An arginine juts from a loop of this ferredoxin from Cytophagales, offering a positive charge at the surface. Around it, the site mixes threonines, lysines and a patch of greasy side chains, mostly on loops. We follow a 73-residue minibinder as it is altered at this site, one swap at a time. Every structure and binding outcome here is computed, and none has been measured.

Target sequence: MENVIVITSLKDRSIIFSDNEESFLDIFKKEKIQWMNICGGKGKCTTCRMLVVNGSENISKPAEVEERFLFLNRLKPGERLACQAKPIKGRIEIKTPRDYKLPHINYSDD

Starting binder: GVMRVKRIIKRMRKVAKKHPEARNILYNAEDLVADPDESDKEIVENAKLLFYMFKRILREKGDDEAIREVFGN

Computed backbone of the complex, before any changes:
Amino acid sequence: MENVIVITSLKDRSIIFSDNEESFLDIFKKEKIQWMNICGGKGKCTTCRMLVVNGSENISKPAEVEERFLFLNRLKPGERLACQAKPIKGRIEIKTPRDYKLPHINYSDD
Amino acid sequence: GVMRVKRIIKRMRKVAKKHPEARNILYNAEDLVADPDESDKEIVENAKLLFYMFKRILREKGDDEAIREVFGN
Repeated sequence: MENVIVITSLKDRSIIFSDNEESFLDIFKKEKIQWMNICGGKGKCTTCRMLVVNGSENISKPAEVEERFLFLNRLKPGERLACQAKPIKGRIEIKTPRDYKLPHINYSDD
Repeated sequence: GVMRVKRIIKRMRKVAKKHPEARNILYNAEDLVADPDESDKEIVENAKLLFYMFKRILREKGDDEAIREVFGN
């Protein structure tokens, strides 16, 4: 019964979480993990994307804005917006999509 | 300023027709300049990152002419 987020693009950085209505982006900010978020987490852009490698059933249902971006082909199946998605329970494995990597960070999957 | 950002986005739009993998970056840049809650300073600063991402995609495709078309004088 371990609630853990693993970021496979950042050397399997692991974060223990609780189901407290925090988004992935909120958690990243608390953990001082840099993640792109041009709109500041307002659901107005798709720059805070994360690719769900494993454990999608352990993440909140897609928000209305995520469903709209999927319909418009601005978000791909398997991608979620870190500012909208909330970890619920269990093990979740995610990574930074290639085109949304920050320039000054050394990602472990380059 | 913001007018220069908008001119670069217009150029990005033309180039994105032949580089579909860069289209989502273009869409994010268009959303940025259309957001009434974003200050001019925020638009300029955030646009720099989006332009870097767009240029990176073009560089990976080896299209130096497109890079000059969008970001050159």

That arginine is the target's Arg74, and it faces the binder's second helix, which also meets Thr46, Thr47 and Tyr100. The binder's next loop passes the target's Lys44, and its third helix lies across Met36, Ile38 and the stretch from Arg98 to Pro103. Each candidate is compared with the baseline, meaning the best design so far.

## Candidate 1: N28D

Set against the starting baseline, N28D is predicted to bind better. Asn28, on the binder's second helix, hydrogen bonds to the target's Arg74 and to both the side chain and backbone of Thr46. Aspartate keeps the Thr46 bonds, forms a salt bridge with Arg74, and adds a hydrogen bond to Tyr100 and packing against Thr46.

Elsewhere, the binder's Asn24 loses its hydrogen bond to the target's Arg49, and Leu49 slips off the target's Ile38. Pairing opposite charges with little change in shape probably outweighs those losses. N28D joins the baseline.

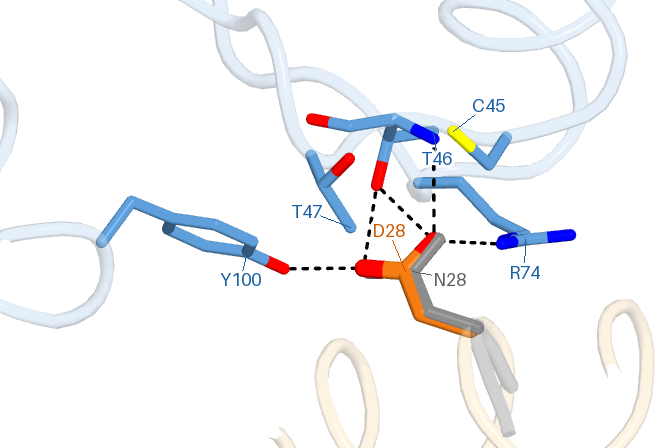
N28D, with the old side chain in gray, the new one in orange, and target residues including Thr46, Arg74 and Tyr100 in blue. Throughout, dashed lines are the polar contacts of just the one model drawn; the discussion ignores those that don't recur across predictions.

## Candidate 2: M53L

Predicted binding with M53L surpasses the baseline's. Met53, on the binder's third helix, rests against the target's Met36 and Tyr100. Leucine keeps only Met36, and the binder's Arg56 drops a hydrogen bond to the backbone of the target's Asp99. The contacts don't explain the gain, though a less flexible side chain may cost less to hold in place. M53L is carried forward.

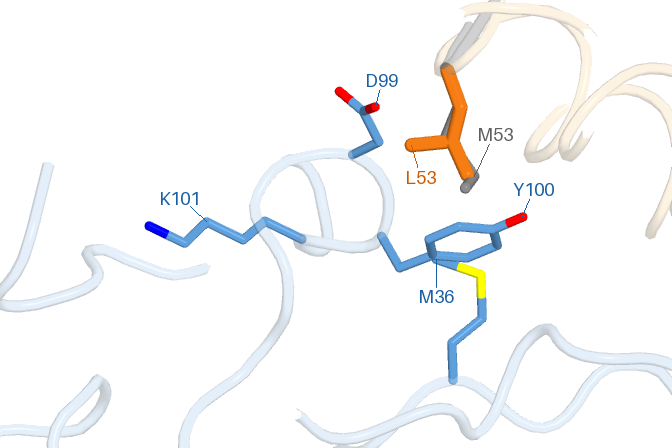
M53L beside the target's Met36, Asp99, Tyr100 and Lys101.

## Candidate 3: D37E

Introduce D37E and you get no real shift in predicted binding. Asp37, in the binder's loop, forms a salt bridge with the target's Lys44, and the longer glutamate reaches Lys42 as well. Salt bridges to flexible surface lysines compete with water, which may be why the addition counts for little. Asp37 stays.

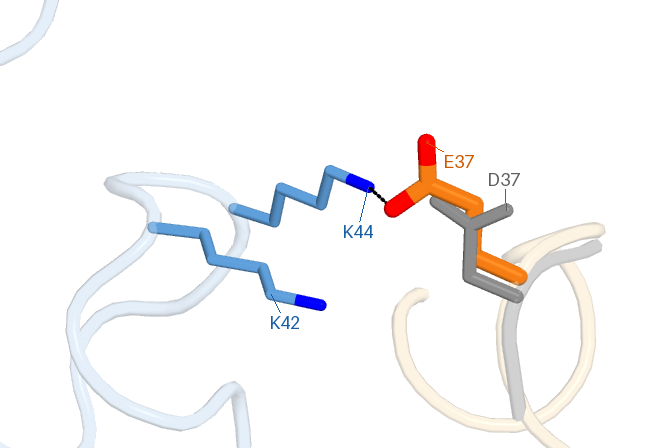
D37E with the target's Lys42 and Lys44.

## Candidate 4: E38Q

With E38Q, binding is expected to increase over the baseline. The binder's Glu38, another loop residue, only grazes the target's Ile38 and Cys39. Glutamine forms a hydrogen bond to the backbone of that isoleucine. Its neutral amide can donate a hydrogen bond as well as accept one, which plausibly suits this spot better than a charge with no partner. The baseline takes on E38Q.

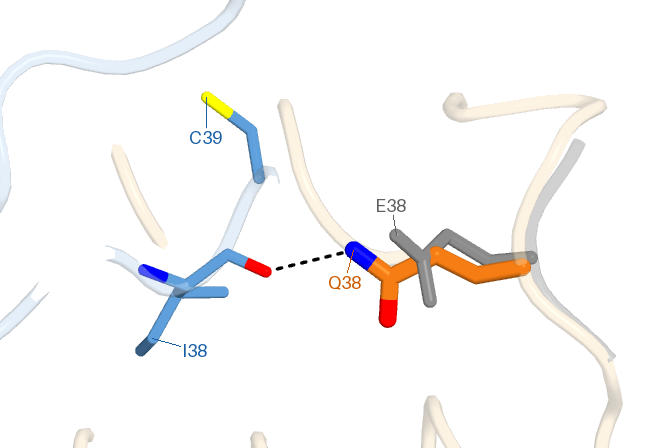
E38Q next to the target's Ile38 and Cys39.

## Candidate 5: L49S

For L49S, the predicted result is a loss of binding relative to the baseline. Leu49, on the binder's third helix, nestles against the target's Met36, Leu102 and Pro103. Serine merely brushes Met36 and Ile38. The binder's Leu53 picks up contact with the target's Tyr100, but a small polar side chain likely leaves too much of this greasy patch uncovered. Leu49 remains.

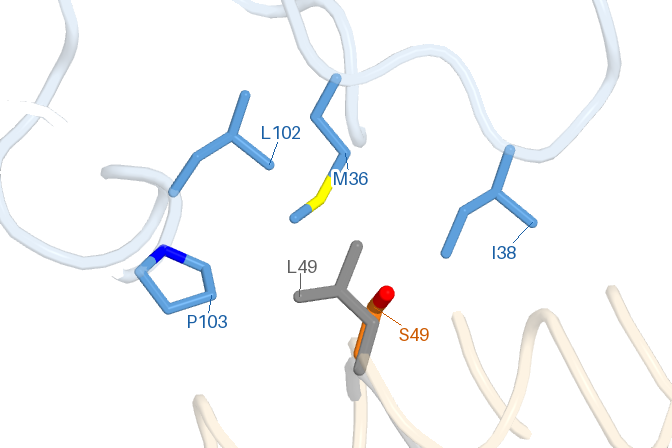
L49S among the target's Met36, Ile38, Leu102 and Pro103.

## Candidate 6: L32A

Next to the baseline, L32A looks about the same in predicted binding. Leu32, on the binder's second helix, has only a glancing contact with the target's Ile38, as does alanine. The binder's Asn24 also comes away from the target's Arg49, at no evident cost. Leucine's bulk seems to do little for the interface here, and the baseline is unchanged.

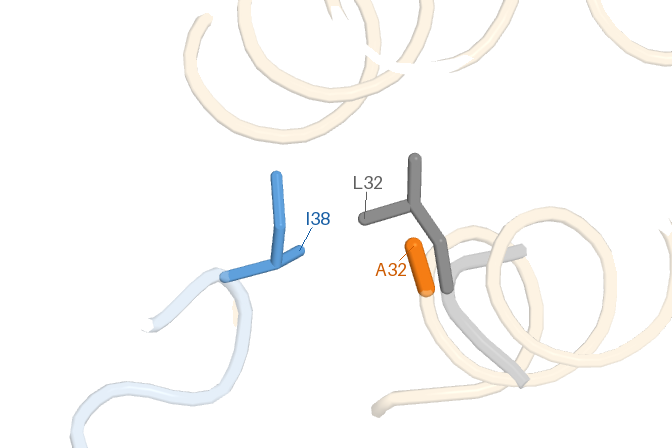
L32A near the target's Ile38.

## Candidate 7: L49I

Modelled binding with L49I resembles the baseline's. Isoleucine holds on to the target's Met36 but gives up leucine's contacts with Leu102 and Pro103, and the binder's Asn24 again leaves the target's Arg49. Taken with the serine result, this suggests that hydrophobic bulk against Met36 matters more than the exact shape. The baseline keeps leucine.

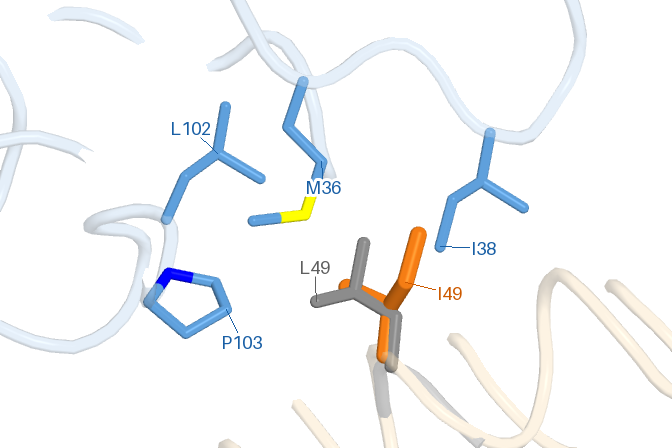
L49I with the target's Met36, Ile38, Leu102 and Pro103.

## Candidate 8: E60I

Swap in E60I and predicted binding hardly moves. Glu60, on the binder's third helix, forms a salt bridge with the target's Arg98 but also sits near the negative Asp99. Isoleucine removes both the attraction and the repulsion, which may roughly cancel, and scarcely reaches Arg98. The binder's Leu53 and Arg56 gain packing against the target's Tyr100 and Lys101, respectively. The swap is not adopted.

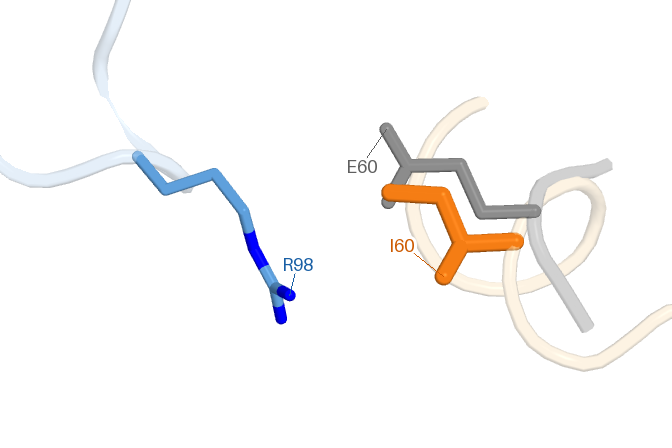
E60I beside the target's Arg98.

## Candidate 9: I25Y

With I25Y, binding is expected to fall far below the baseline. Ile25, on the binder's second helix, leans on the target's Tyr100. Tyrosine does too, while also pressing against Asp99 and hydrogen bonding to its backbone. The binder's Asn46 gains a bond to the backbone of the target's Ile38.

The costs appear elsewhere: the binder's Asp28 stops packing against Thr46, Leu49 leaves Leu102, and Arg56 loses its bond to the Lys101 backbone. The large ring probably pushes the binder out of its fit against the target. Ile25 stays.

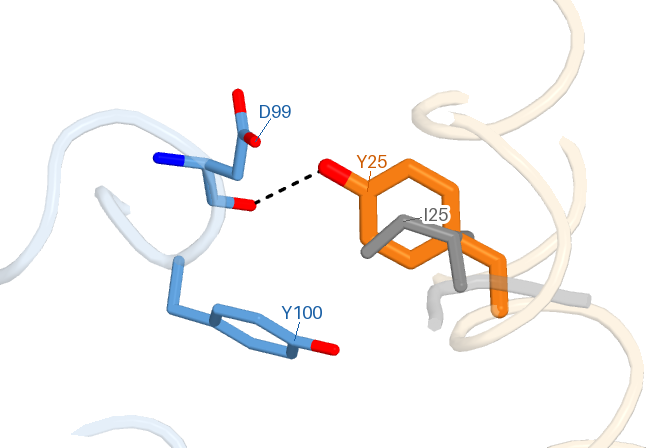
I25Y against the target's Asp99 and Tyr100.

## Candidate 10: R56I

For R56I, the prediction is weaker binding than the baseline. At this stage Arg56, on the binder's third helix, hydrogen bonds to the target's backbone at Arg98 and Lys101. Isoleucine makes no lasting contact with the target. Arginine's reach and hydrogen bond donors suit exposed loop backbone, and a short hydrocarbon offers neither, which likely explains the drop. Arg56 is retained.

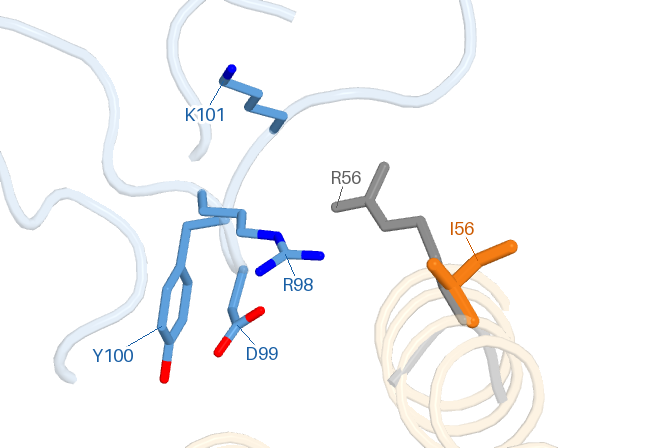
R56I alongside the target's loop from Arg98 to Lys101.

## Candidate 11: D28N

Measured against nothing but the computed baseline, D28N is predicted to bind less well. This reversal gives the binder an asparagine that hydrogen bonds to the target's Thr46, Arg74 and Tyr100, and it restores the bond from the binder's Asn24 to Arg49. The Arg74 salt bridge and the packing against Thr46 disappear, however. Hydrogen bonds alone apparently cannot replace the charge, so Asp28 stays.

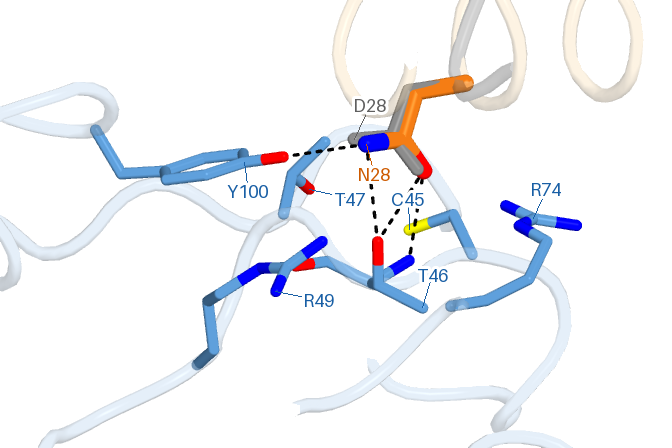
D28N among target residues including Thr46, Thr47, Arg49, Arg74 and Tyr100.

## Candidate 12: I57W

Predicted binding with I57W trails the baseline's. Ile57, on the binder's third helix, sits against the target's Asp99, while tryptophan, for all its size, makes only faint contact. The binder's Ile25 loses the target's Tyr100, although Leu53 gains it and Arg56 settles against Lys101. The big ring seems to rearrange its neighbors without finding a seat of its own. The baseline keeps Ile57.

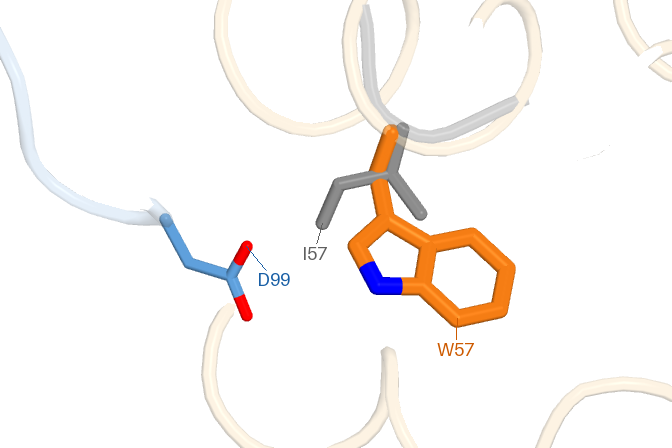
I57W near the target's Asp99.

## Candidate 13: D31H

Introduce D31H and you get a steep decline in predicted binding. Asp31 lies a helical turn from the binder's Asp28 and shares its salt bridge partner, the target's Arg74. Histidine gives up that bridge and hydrogen bonds to the backbone of the target's Lys44. Lost charge is the likely cause, though this swap alone cannot rule out the ring's bulk. Asp31 remains.

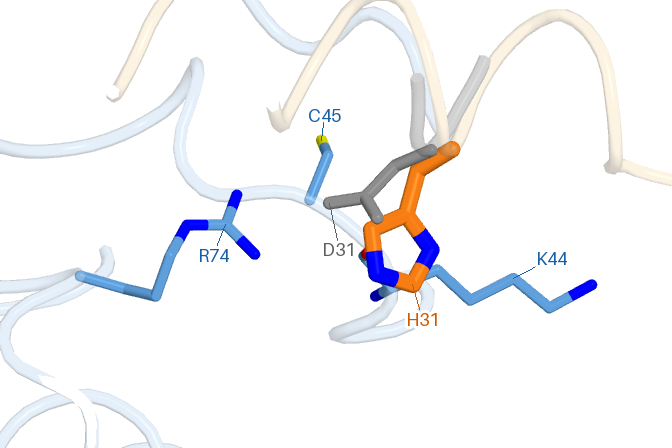
D31H with the target's Lys44, Cys45 and Arg74.

## Candidate 14: E60L

With E60L, binding is expected to stay level with the baseline. Leucine packs against the target's Arg98 in place of the salt bridge, and the like charge near Asp99 is gone. The binder's Arg56 also gains a bond to the Asp99 backbone. As with isoleucine, the glutamate appears dispensable, but replacing it brings no clear benefit. Glu60 stays.

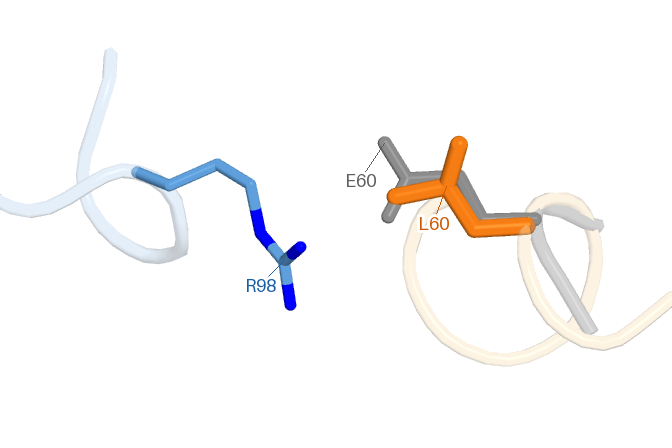
E60L beside the target's Arg98.

## Candidate 15: L53V

For L53V, the computed result is a loss of binding against the baseline. Leucine rests on the target's Met36, whereas the shorter valine touches Asp99 instead. The binder's Asp28 loses its packing against Thr46, and Arg56 its bond to the Lys101 backbone. Small compensations follow, as the binder's Leu32 meets the target's Ile38 and Glu60 moves clear of Asp99.

Both methionine and leucine reach Met36, so valine may simply be too short. Its branching near the backbone also suits a helix less well. Leu53 is kept.

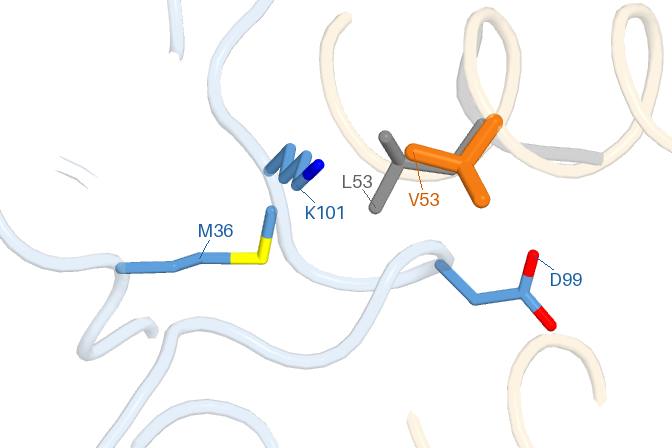
L53V with the target's Met36, Asp99 and Lys101.

## Candidate 16: D37E

Tried again on the updated baseline, D37E is indistinguishable from it in predicted binding. The binder's Asp37 now forms salt bridges with both Lys42 and Lys44 of the target, and glutamate does the same. These flexible lysines seem able to meet an acid of either length. The baseline stands.

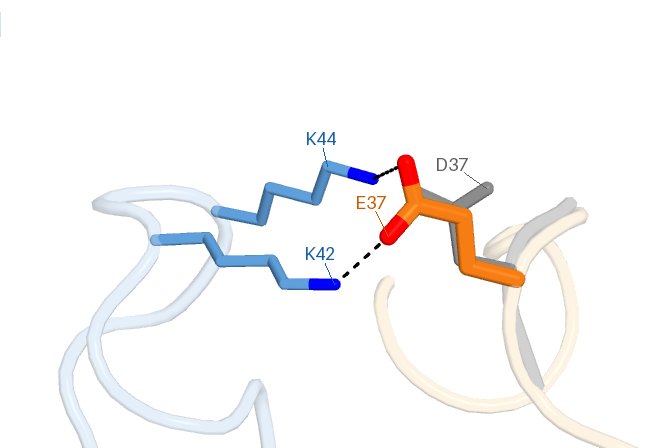
D37E on the updated baseline, with the target's Lys42 and Lys44.

## Candidate 17: D31N

Predicted binding with D31N falls far behind the baseline's. Like histidine, asparagine trades the salt bridge to the target's Arg74 for a hydrogen bond to the Lys44 backbone. The binder's Leu53 gains contact with the target's Tyr100, to little apparent effect. Because asparagine is nearly the same size as aspartate, the missing charge is the best explanation for both results. Asp31 stays.

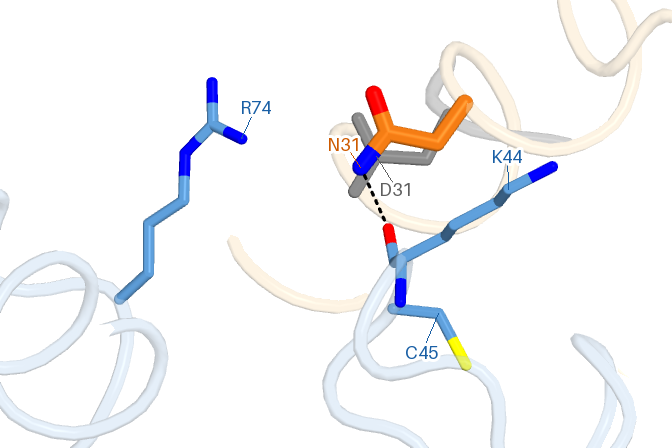
D31N near the target's Lys44, Cys45 and Arg74.

## Candidate 18: N24W

Swap in N24W and predicted binding declines. Asn24, on the binder's second helix, lies against the target's Arg49. Tryptophan spreads across Arg49, Arg74 and Lys76 and adds a hydrogen bond to Tyr100 that involves backbone, while the binder's Arg56 packs against the target's Lys101. These added contacts don't account for the drop, though the ring could be crowding Arg74. The baseline keeps Asn24.

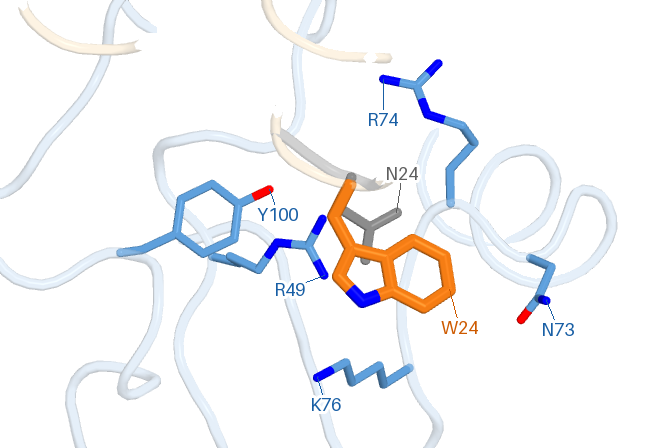
N24W among target residues including Arg49, Arg74, Lys76 and Tyr100.

## Candidate 19: D28L

With D28L, binding is expected to drop sharply from the baseline. Leucine packs against the target's Cys45, Thr47 and Tyr100, but gives up the Arg74 salt bridge and all of aspartate's hydrogen bonds. That probably leaves polar groups on the target covered without partners. It fits the order at this binder position: aspartate first, then asparagine, which retains hydrogen bonding, then leucine. Asp28 remains.

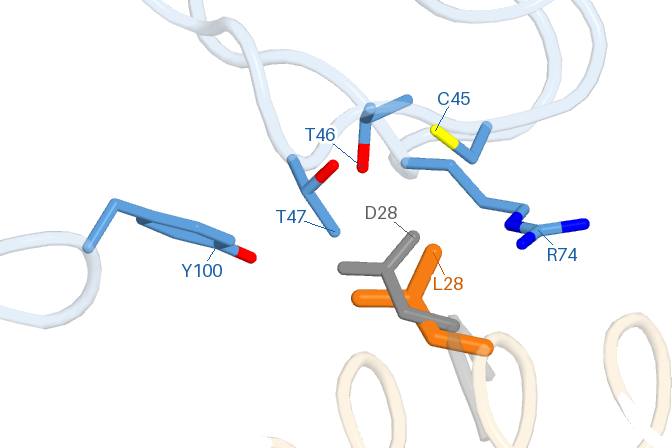
D28L with the target's Cys45, Thr46, Thr47, Arg74 and Tyr100.

## What the target wants

The best design overall carries N28D, M53L and E38Q. It is predicted to bind far better than the starting binder, with a confidently modelled interface.

Final binder: GVMRVKRIIKRMRKVAKKHPEARNILYDAEDLVADPDQSDKEIVENAKLLFYLFKRILREKGDDEAIREVFGN

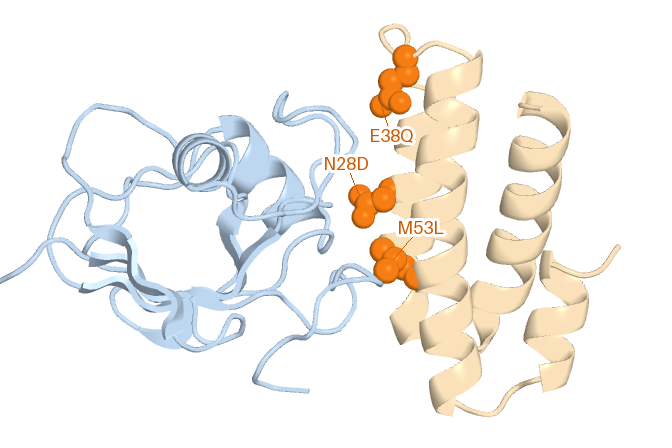
The final complex, with the target in pale blue, the binder in pale orange, and side chains that differ from the start as orange spheres.

Above all, the predictions favor negative charge at the target's Arg74, supplied by aspartates at binder positions 28 and 31. Asp28 also satisfies the target's Thr46 and Tyr100 with hydrogen bonds.

Against the target's Met36, they favor medium-sized hydrophobic side chains: leucine or isoleucine at binder position 49, and leucine at 53. Where the target offers loop backbone, they favor polar side chains that can reach it, namely the binder's Gln38 and Arg56.

Other binder positions allow more freedom. Position 32 tolerates alanine, 37 takes either acid, and 60 does about as well with leucine or isoleucine as with glutamate.

The predictions argue against neutralizing either aspartate at Arg74, and against shrinking binder position 49 to serine, 53 to valine or 56 to isoleucine. They also disfavor the large aromatics tried at 24, 25 and 57, even where the ring touches more of the target.